# Shaping a nanobody interface against CheW

The starting design is a 118-residue nanobody (VHH) that sits against strands and loops of CheW, a bacterial chemotaxis protein. Every structure and outcome here is a computed prediction, with no measured affinity behind it.

Target sequence: MLSAPPRQIRRAAAAASPPSKHVCFRVGSWRFALAVDEILGLYTGLPLIPSTDLRCSGLVQLPQGRVPVIDLRAPAHQSPILPALALVENHGQSVALAFDFADEVLPVQARGWIAHNLEACPLPARGRTITRHGDVFWLNVHDLMSRMSARSMEN

Starting design: QVQLQESGGGLVQAGGSLRLSCAASGSIDSFDAMGWYRQAPGKEREFVAAIFDDGDTLYADSVKGRFTISRDNAKNTVYLQMNSLKPEDTAVYYCAVTTGGEENTSYWGQGTQVTVSS

In silico complex, binder last:
């Protein structure tokens, strides 16, 4: 059987929106995504600086200063060096999200994100998409950062 | 269905430059995203740079200002210009291309070695 016909994407002037742009990240067997426009920086190989602040997992030194880390890494991937860091912001507050590693770039069209049936995801998610390598969950940065603030108020 | 041909790797002194190329051929002649990744021995693969079909780019911070990604859509080719190379840039560099249709599919090259000597 011959392969399917080639797909040819023609760029008409403003006729079709480009797909959504995301970066995929791994935590154990889980795959998470952040939209490119949510990412203020991508860092590798930075040390995790210990902190007594219970609202974060530690600090990382970036050009703008020390930034709190939310360490999402699986236990098997814990090390003092952060292999995949994404700097994100919500309402002027910056945090660095630490993953086991960064994976492929995902050009997912807007309607390719499913906004329901997210209960299986262990972290706050705003969408799910299916790839050949399993589901990817688009993280809800706002809710993730709100969980960190709520933890501090328990003291 | 898609073959990726990488070229341009090799041995270079610190401070030097290399230009990587990756030409895509086969039944698919356009891609929504093209990019470069690298893997050093004993480390996980890490993101280096990506370029989207609208020209937007994304870089790992460790390479910003030193590396430039570009694409030639007529040739279905992605390039990585690497300047001011450091020994820490030593790795196997992989090209990847991605379609954004109803099933996202990524195609990966076999890798090209870049070695930066001090």
């Amino acid at each position: 059987m011959l392969s399917a016909p080639p797909r040819q994407i023609r760029r008409a002037a403003a006729a079709a929106s480009p797909p959504s742009k995301h970066v995929c990240f791994r935590v154990g067997s889980w795959r998470f995504a952040l939209a490119v426009d949510e990412i203020l920086g991508l860092y590798t190989g930075l040390p995790l600086i210990p902190s007594t602040d219970l609202r974060c997992s530690g600090l990382v030194q970036l050009p703008q200063g020390r930034v709190p880390v939310i360490d999402l890494r699986a236990p098997a991937h814990q090390s003092p060096i952060l292999p995949a860091l994404a700097l994100v912001e919500n309402h002027g507050q910056s945090v660095a999200l630490a993953f086991d590693f960064a994976d492929e770039v995902l050009p997912v069209q807007a309607r390719g994100w499913i906004a329901h049936n997210l209960e299986a995801c262990p972290l706050p998610a705003r969408g799910r998409t299916i790839t050949r390598h399993g589901d990817v969950f688009w993280l809800n940065v706002h809710d993730l950062m709100s969980r960190m603030s709520a933890r501090s108020m328990e003291n | 269905q898609v073959q990726l041909q990488e070229s341009g790797g090799g041995l270079v002194q610190a401070g030097g430059s290399l230009r990587l190329s990756c030409a895509a051929s086969g039944s698919i002649d356009s891609f929504d995203a093209m990019g470069w990744y690298r893997q050093a021995p004993g480390k996980e693969r890490e993101f280096v740079a990506a370029i989207f079909d609208d020209g937007d780019t994304l870089y790992a911070d460790s390479v910003k200002g030193r590396f430039t990604i570009s694409r030639d859509n007529a040739k279905n080719t992605v390039y990585l210009q690497m300047n001011s190379l450091k020994p820490e840039d030593t790795a196997v560099y992989y090209c990847a291309v991605t379609t954004g249709g109803e099933e996202n599919t990524s195609y990966w090259g076999q890798g090209t070695q870049v070695t930066v000597s001090s």

Numbering is sequential along each chain and follows no antibody scheme. The binder uses its framework as well as its three CDR loops. In the framework, Y37 hydrogen-bonds to the backbone of target D103 and V105, R45 forms a salt bridge with target D103, and F47 rests on target L42 and V105. Binder E46 and D61 hydrogen-bond to target T44 and L42, respectively.

In CDR2, D54 and D56 pair with target K21, while F52 and L58 lie against target V36 and its neighbours. CDR1 meets target P107, and CDR3 reaches target L106, P107 and R132. Each mutant is made from the current lead, the best design so far, and compared with it. All mutations are in the binder.

## Mutant 1

The mutations are A to P at position 33 in CDR1 and L to I at position 58 in CDR2. A33 rests on target P107, and L58 on target V36 and L42.

The mutant ranks far lower, and the starting design remains the lead. No reliable binding pose emerges. Isoleucine branches closer to the backbone than leucine and may fit the hydrophobic patch poorly, but the two mutations cannot be judged separately here.

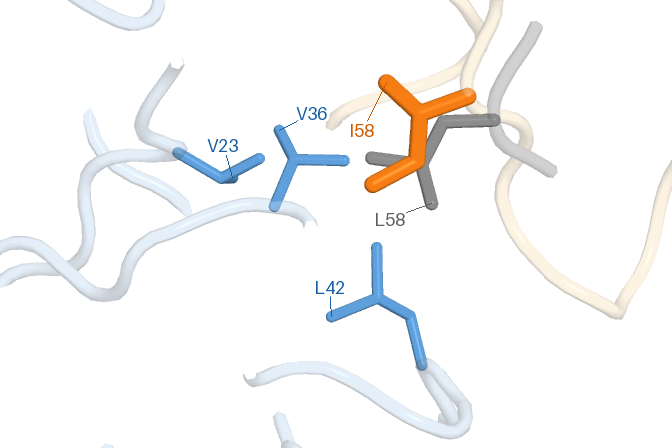
L to I at position 58 beside target V23, V36 and L42, with the old side chain gray, the new one orange and target residues blue. Dashes in these pictures mark polar contacts in a single prediction; the discussion ignores those that don't recur across predictions.

## Mutant 2

This mutant pairs D to Y at position 29 in CDR1 with T to L at position 98 in CDR3. D29 has no lasting contact with CheW, while T98 lies against target P107.

Predicted affinity falls sharply, and both mutations are dropped. The binder cannot be placed with confidence. Leucine may be too bulky for position 98, although the tyrosine could also contribute.

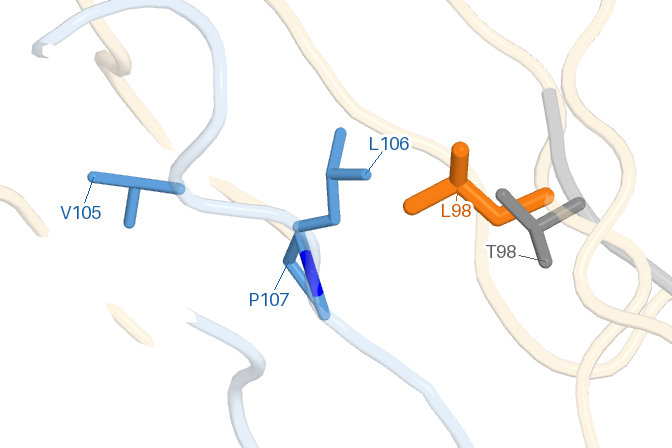
T to L at position 98, with target V105, L106 and P107.

## Mutant 3

The only mutation is T to N at position 98, replacing the threonine that touches target P107.

It is expected to hurt badly and is not kept. The pose is too uncertain to give contacts. Since asparagine is also polar and similar in size, the position may depend on threonine's particular branched shape.

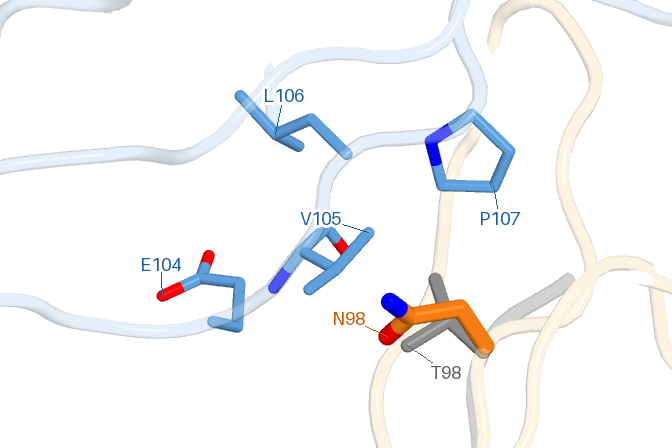
T to N at position 98, overlaid on the lead's pose beside target E104, V105, L106 and P107.

## Mutant 4

F to I at position 52 replaces a CDR2 ring that lies against target K21, V36 and V105.

The design ranks far worse, so F52 stays. No dependable pose is found. Hydrophobicity alone seems insufficient: a flat ring can probably cover both the valines and the lysine's hydrocarbon stem in a way that isoleucine cannot.

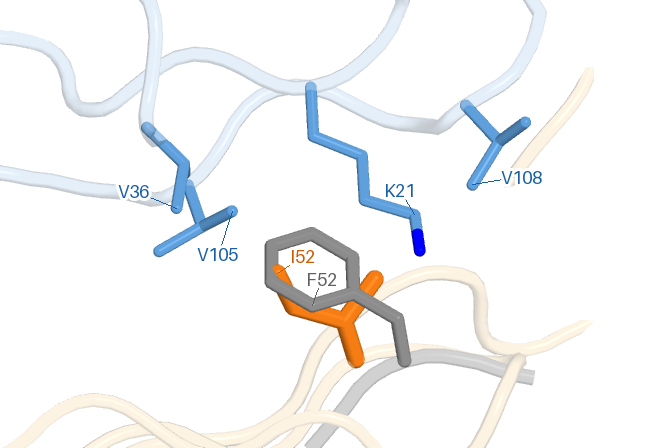
F to I at position 52, with target K21, V36, V105 and V108.

## Mutant 5

Here D to Y at position 29 accompanies F to S at position 52. D29 makes no steady contact, whereas F52 touches target K21, V36 and V105.

The result is a large fall in predicted affinity, and the lead is unchanged. The binder's placement is uncertain. Serine removes most of the nonpolar surface at position 52, which could explain the loss without any effect from position 29.

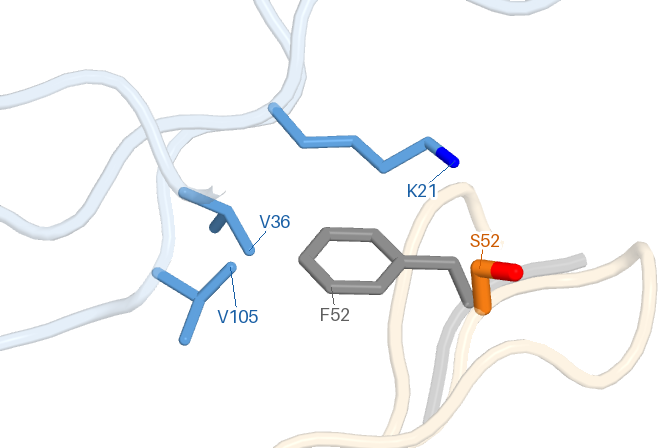
F to S at position 52, overlaid on the lead's pose beside target K21, V36 and V105.

## Mutant 6

The mutations are D to Q at position 29, which has no regular partner on CheW, and F to L at position 52, where the ring meets target K21, V36 and V105.

This pair ranks far lower and is discarded. It yields no trustworthy pose. Leucine is hydrophobic but not aromatic, so the result fits a need for the ring, though the glutamine's effect is unknown.

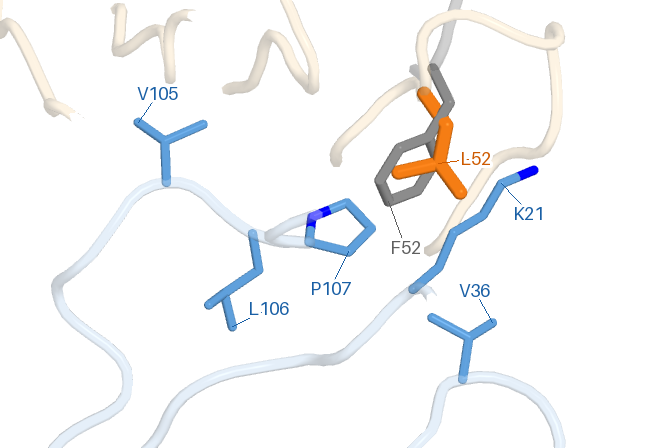
F to L at position 52, with target K21, V36, V105, L106 and P107.

## Mutant 7

S to Y at position 106 enlarges a CDR3 residue that only grazes target E104.

The mutant ranks higher and becomes the current lead. Binder Y106 lies against target L106 and hydrogen-bonds to the backbone of target P107. The larger side chain probably helps by reaching a strand that serine leaves uncovered.

The pose also shifts. Binder D32 moves from target P107 to Q109. Binder R45 gains packing and a backbone-to-backbone hydrogen bond with target D103, while binder Y37 loses its contacts with that residue. Some of the benefit may come from this resettling.

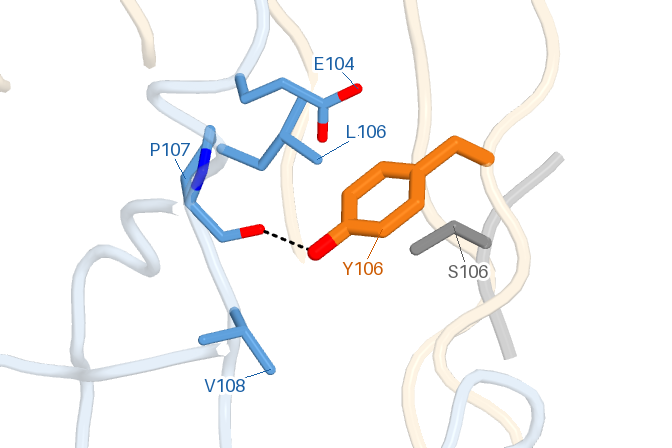
S to Y at position 106, with target E104, L106, P107 and V108.

## Mutant 8

A to P at position 33 is now combined with N to I at position 104 in CDR3. In the current lead, A33 only brushes target P107, and N104 rests on target V108.

Predicted affinity rises greatly, and both mutations join Y106 in the lead. Binder P33 sits against target P107 and V108, while binder I104 touches target V108 and T131. Elsewhere, binder L58 gains contact with target V36, and binder F52 loses contact with target P107.

Both new side chains plausibly improve the nonpolar cover around target V108, and proline may also stiffen CDR1. Neither can take the credit alone. The same proline appears in mutant 1, so the accompanying mutation or the shifted pose probably matters.

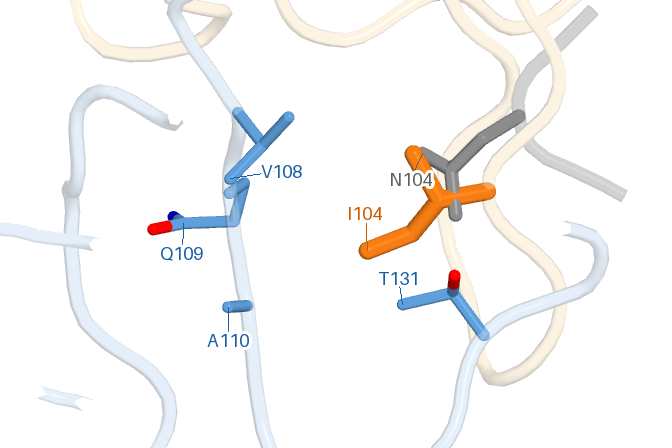
N to I at position 104, with target V108, Q109, A110 and T131.

## Mutant 9

This mutant carries P to R at position 33 and F to L at position 52. P33 contacts target P107 and V108, and F52 contacts target K21 and V36.

It ranks far worse than the current lead, and neither mutation is kept. No convincing pose results. A long, charged arginine seems ill suited to the compact nonpolar site, but losing F52 could be enough to explain the drop.

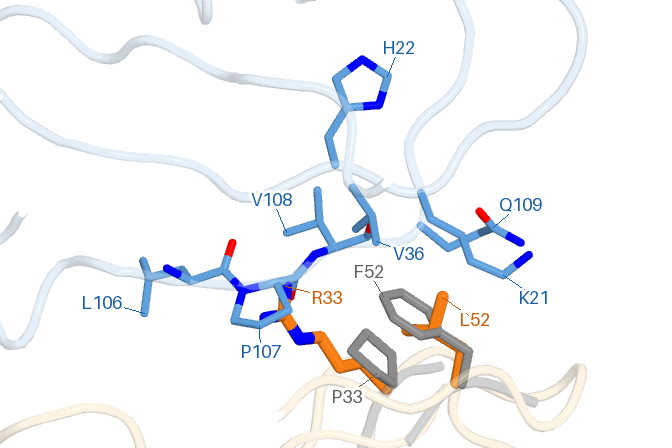
P to R at position 33 and F to L at position 52, overlaid on the lead's pose near target K21, V36, P107 and V108.

## Mutant 10

T to Y at position 105 alters the CDR3 residue that leans on target R132.

The mutation is expected to hurt severely, so threonine stays. There is no reliable pose from which to read a cause. Tyrosine can stack with arginine in general, but here it may be too large for the loop's position against the target.

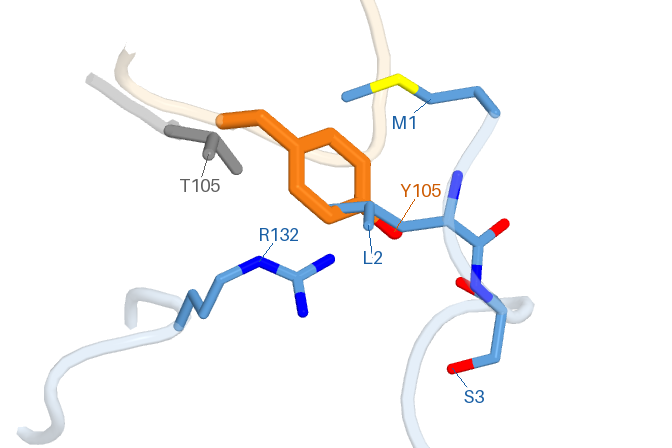
T to Y at position 105, overlaid on the lead's pose beside target M1, L2, S3 and R132.

## Mutant 11

G to D at position 101 adds an acidic side chain to CDR3, where glycine makes only marginal contact with target R111.

Predicted affinity falls steeply, and the lead keeps G101. The pose is uncertain, so no salt bridge to the nearby arginine can be established. The loop may need a backbone conformation that glycine adopts more easily than other residues.

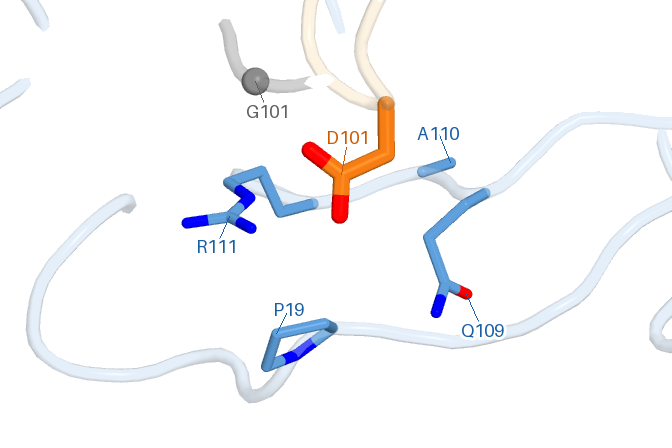
G to D at position 101, overlaid on the lead's pose beside target P19, Q109, A110 and R111.

## Mutant 12

The mutations are A to G at position 50 in CDR2 and T to R at position 105. A50 touches target P107, and T105 touches target R132.

The mutant ranks lower and is set aside. Binder G50 has no steady contact, and binder R105 puts a positive charge close to target R132. Binder L58 also loses its contacts with target V36 and P107. Weaker packing and charge repulsion are both plausible causes, in unknown proportions.

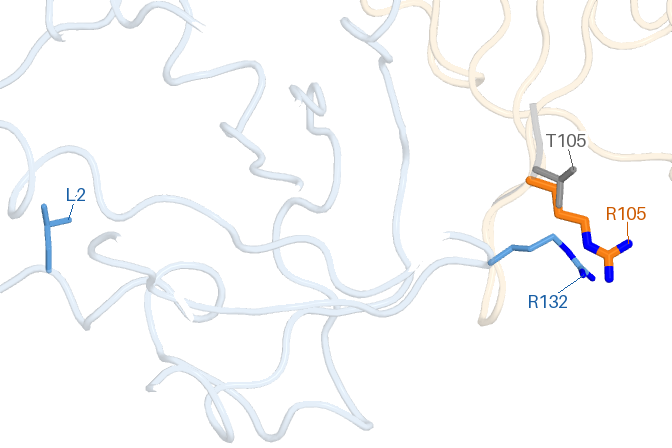
T to R at position 105, with target L2 and R132.

## Mutant 13

Two CDR2 mutations come together: D to Q at position 54 and Y to W at position 59. D54 forms a salt bridge with target K21, while Y59 hardly reaches target L42.

Together they are expected to hurt greatly, and neither goes forward. The binder has no well-defined placement. Neutral glutamine cannot preserve the salt bridge, a likely cost, though the bulkier tryptophan may also disturb the fit.

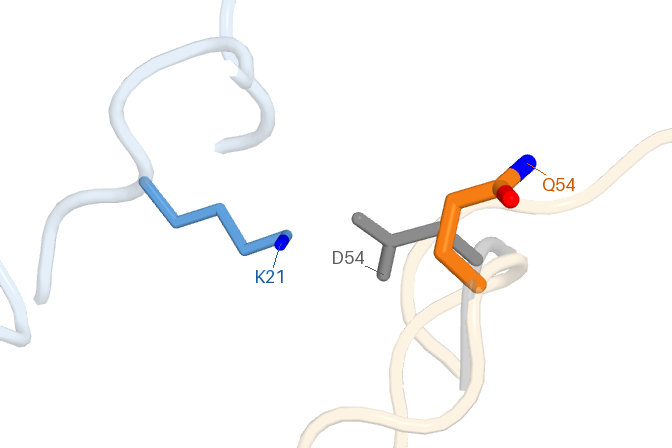
D to Q at position 54, with target K21.

## Mutant 14

T to S at position 98 removes a methyl group from a residue that now only skims target P107.

The design ranks far lower, leaving the lead as it is. Binder S98 has no steady target contact, but so small a contact change does not explain the loss. Taken with the leucine and asparagine mutants, it suggests that threonine helps hold CDR3 in shape.

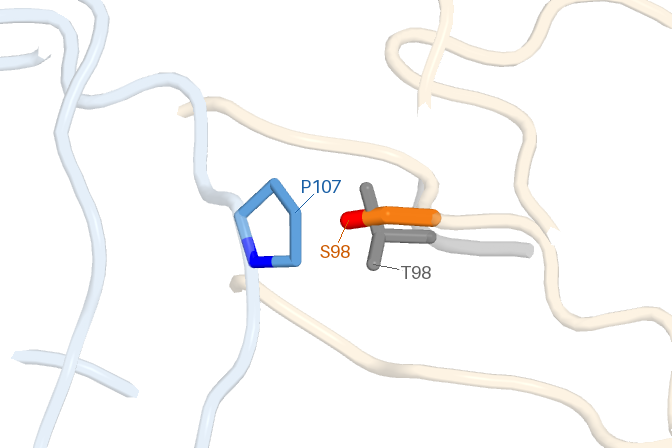
T to S at position 98, with target P107.

## Mutant 15

L to M at position 58 is paired with Y to F at position 106. L58 lies against target V36, L42 and P107. Y106 contacts target L106 and hydrogen-bonds to the backbone of target P107.

A large fall in predicted affinity follows, and both mutations are dropped. The binder takes a different pose, with M58 on target I49 and L59 and F106 on target P47 and I81. Losing the tyrosine hydroxyl, the leucine's shape or both may undermine the earlier arrangement.

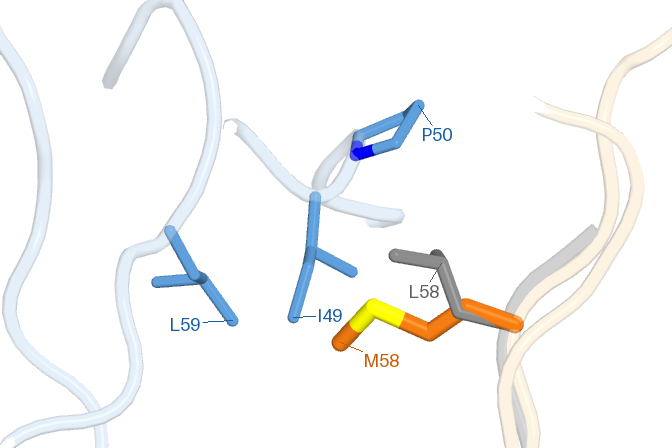
L to M at position 58, with the lead overlaid on the mutant's pose beside target I49, P50 and L59.

## Mutant 16

Y to W at position 106 exchanges the ring that touches target L106 and bonds to the backbone of target P107.

Predicted affinity is essentially unchanged, and the lead retains tyrosine. Binder W106 lacks the hydrogen bond but spreads over target L106, V108, T131 and H133. Broader packing seems to make up for the lost bond, which suggests that the hydroxyl is not indispensable.

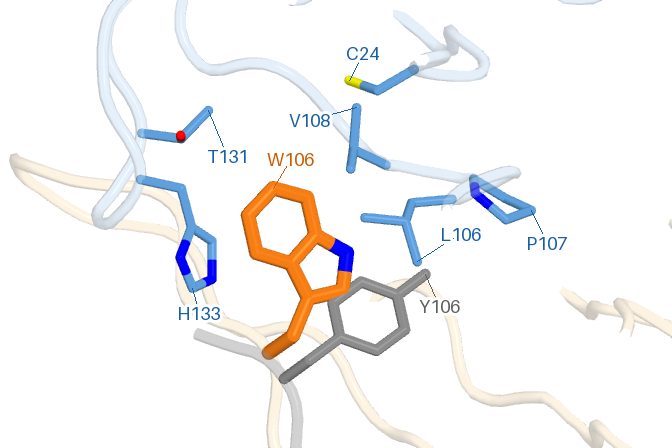
Y to W at position 106, with target L106, P107, V108, T131 and H133.

## Mutant 17

This mutant combines F to L at position 52 with G to R at position 101. F52 rests on target K21 and V36, and G101 lightly touches target R111.

It ranks far worse and is not carried forward. No pose is predicted with confidence. Arginine may strain the loop or repel target R111, but every mutant lacking F52 fares poorly, so the cause cannot be assigned to one position.

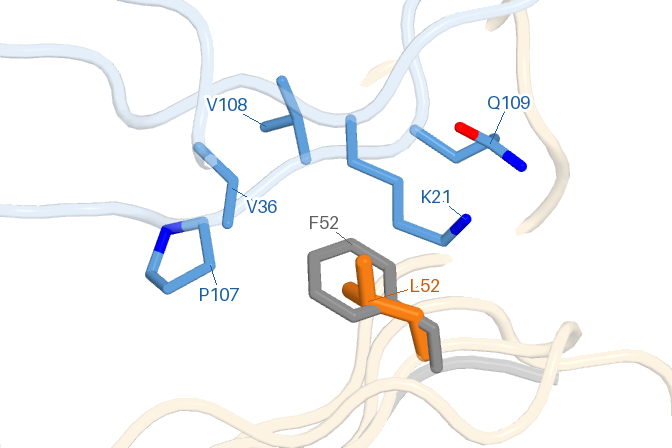
F to L at position 52, overlaid on the lead's pose beside target K21, V36, P107, V108 and Q109.

## The final design

The best design overall is mutant 8, which ranks far higher than the start and has a confidently predicted interface. It carries A to P at position 33, N to I at position 104 and S to Y at position 106.

Final sequence: QVQLQESGGGLVQAGGSLRLSCAASGSIDSFDPMGWYRQAPGKEREFVAAIFDDGDTLYADSVKGRFTISRDNAKNTVYLQMNSLKPEDTAVYYCAVTTGGEEITYYWGQGTQVTVSS

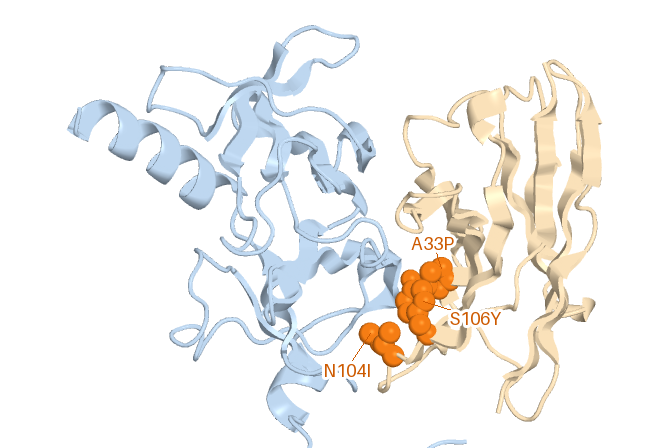
The whole final complex, with the target pale blue, the binder pale orange and the side chains that differ from the start as orange spheres.

## What CheW wants from a binder

The predictions favor close nonpolar cover of target L106, P107 and V108. A large aromatic suits binder position 106, where tyrosine and tryptophan rank about equally. Binder P33 and I104 are favored as a pair around target V108.

In CDR2, the favored arrangement keeps F52 against target K21 and V36, with acidic D54 and D56 pairing with that lysine. Binder A50 and L58 cover target P107, and L58 extends to target V36 and L42. Of these residues, only F52 is tested by a single mutation.

Binder framework residues Y37, R45 and D61 hydrogen-bond to the target backbone, F47 adds hydrophobic packing, and E103 in CDR3 forms a salt bridge with target R132. These contacts are modelled, but no mutant tests them.

The predictions argue against removing the ring at binder position 52, placing a bulky or positive side chain at position 105 near target R132, or replacing binder T98 or G101. Those last two make little contact with CheW but may set the shape of CDR3, so light contact is no assurance that a position is free to change.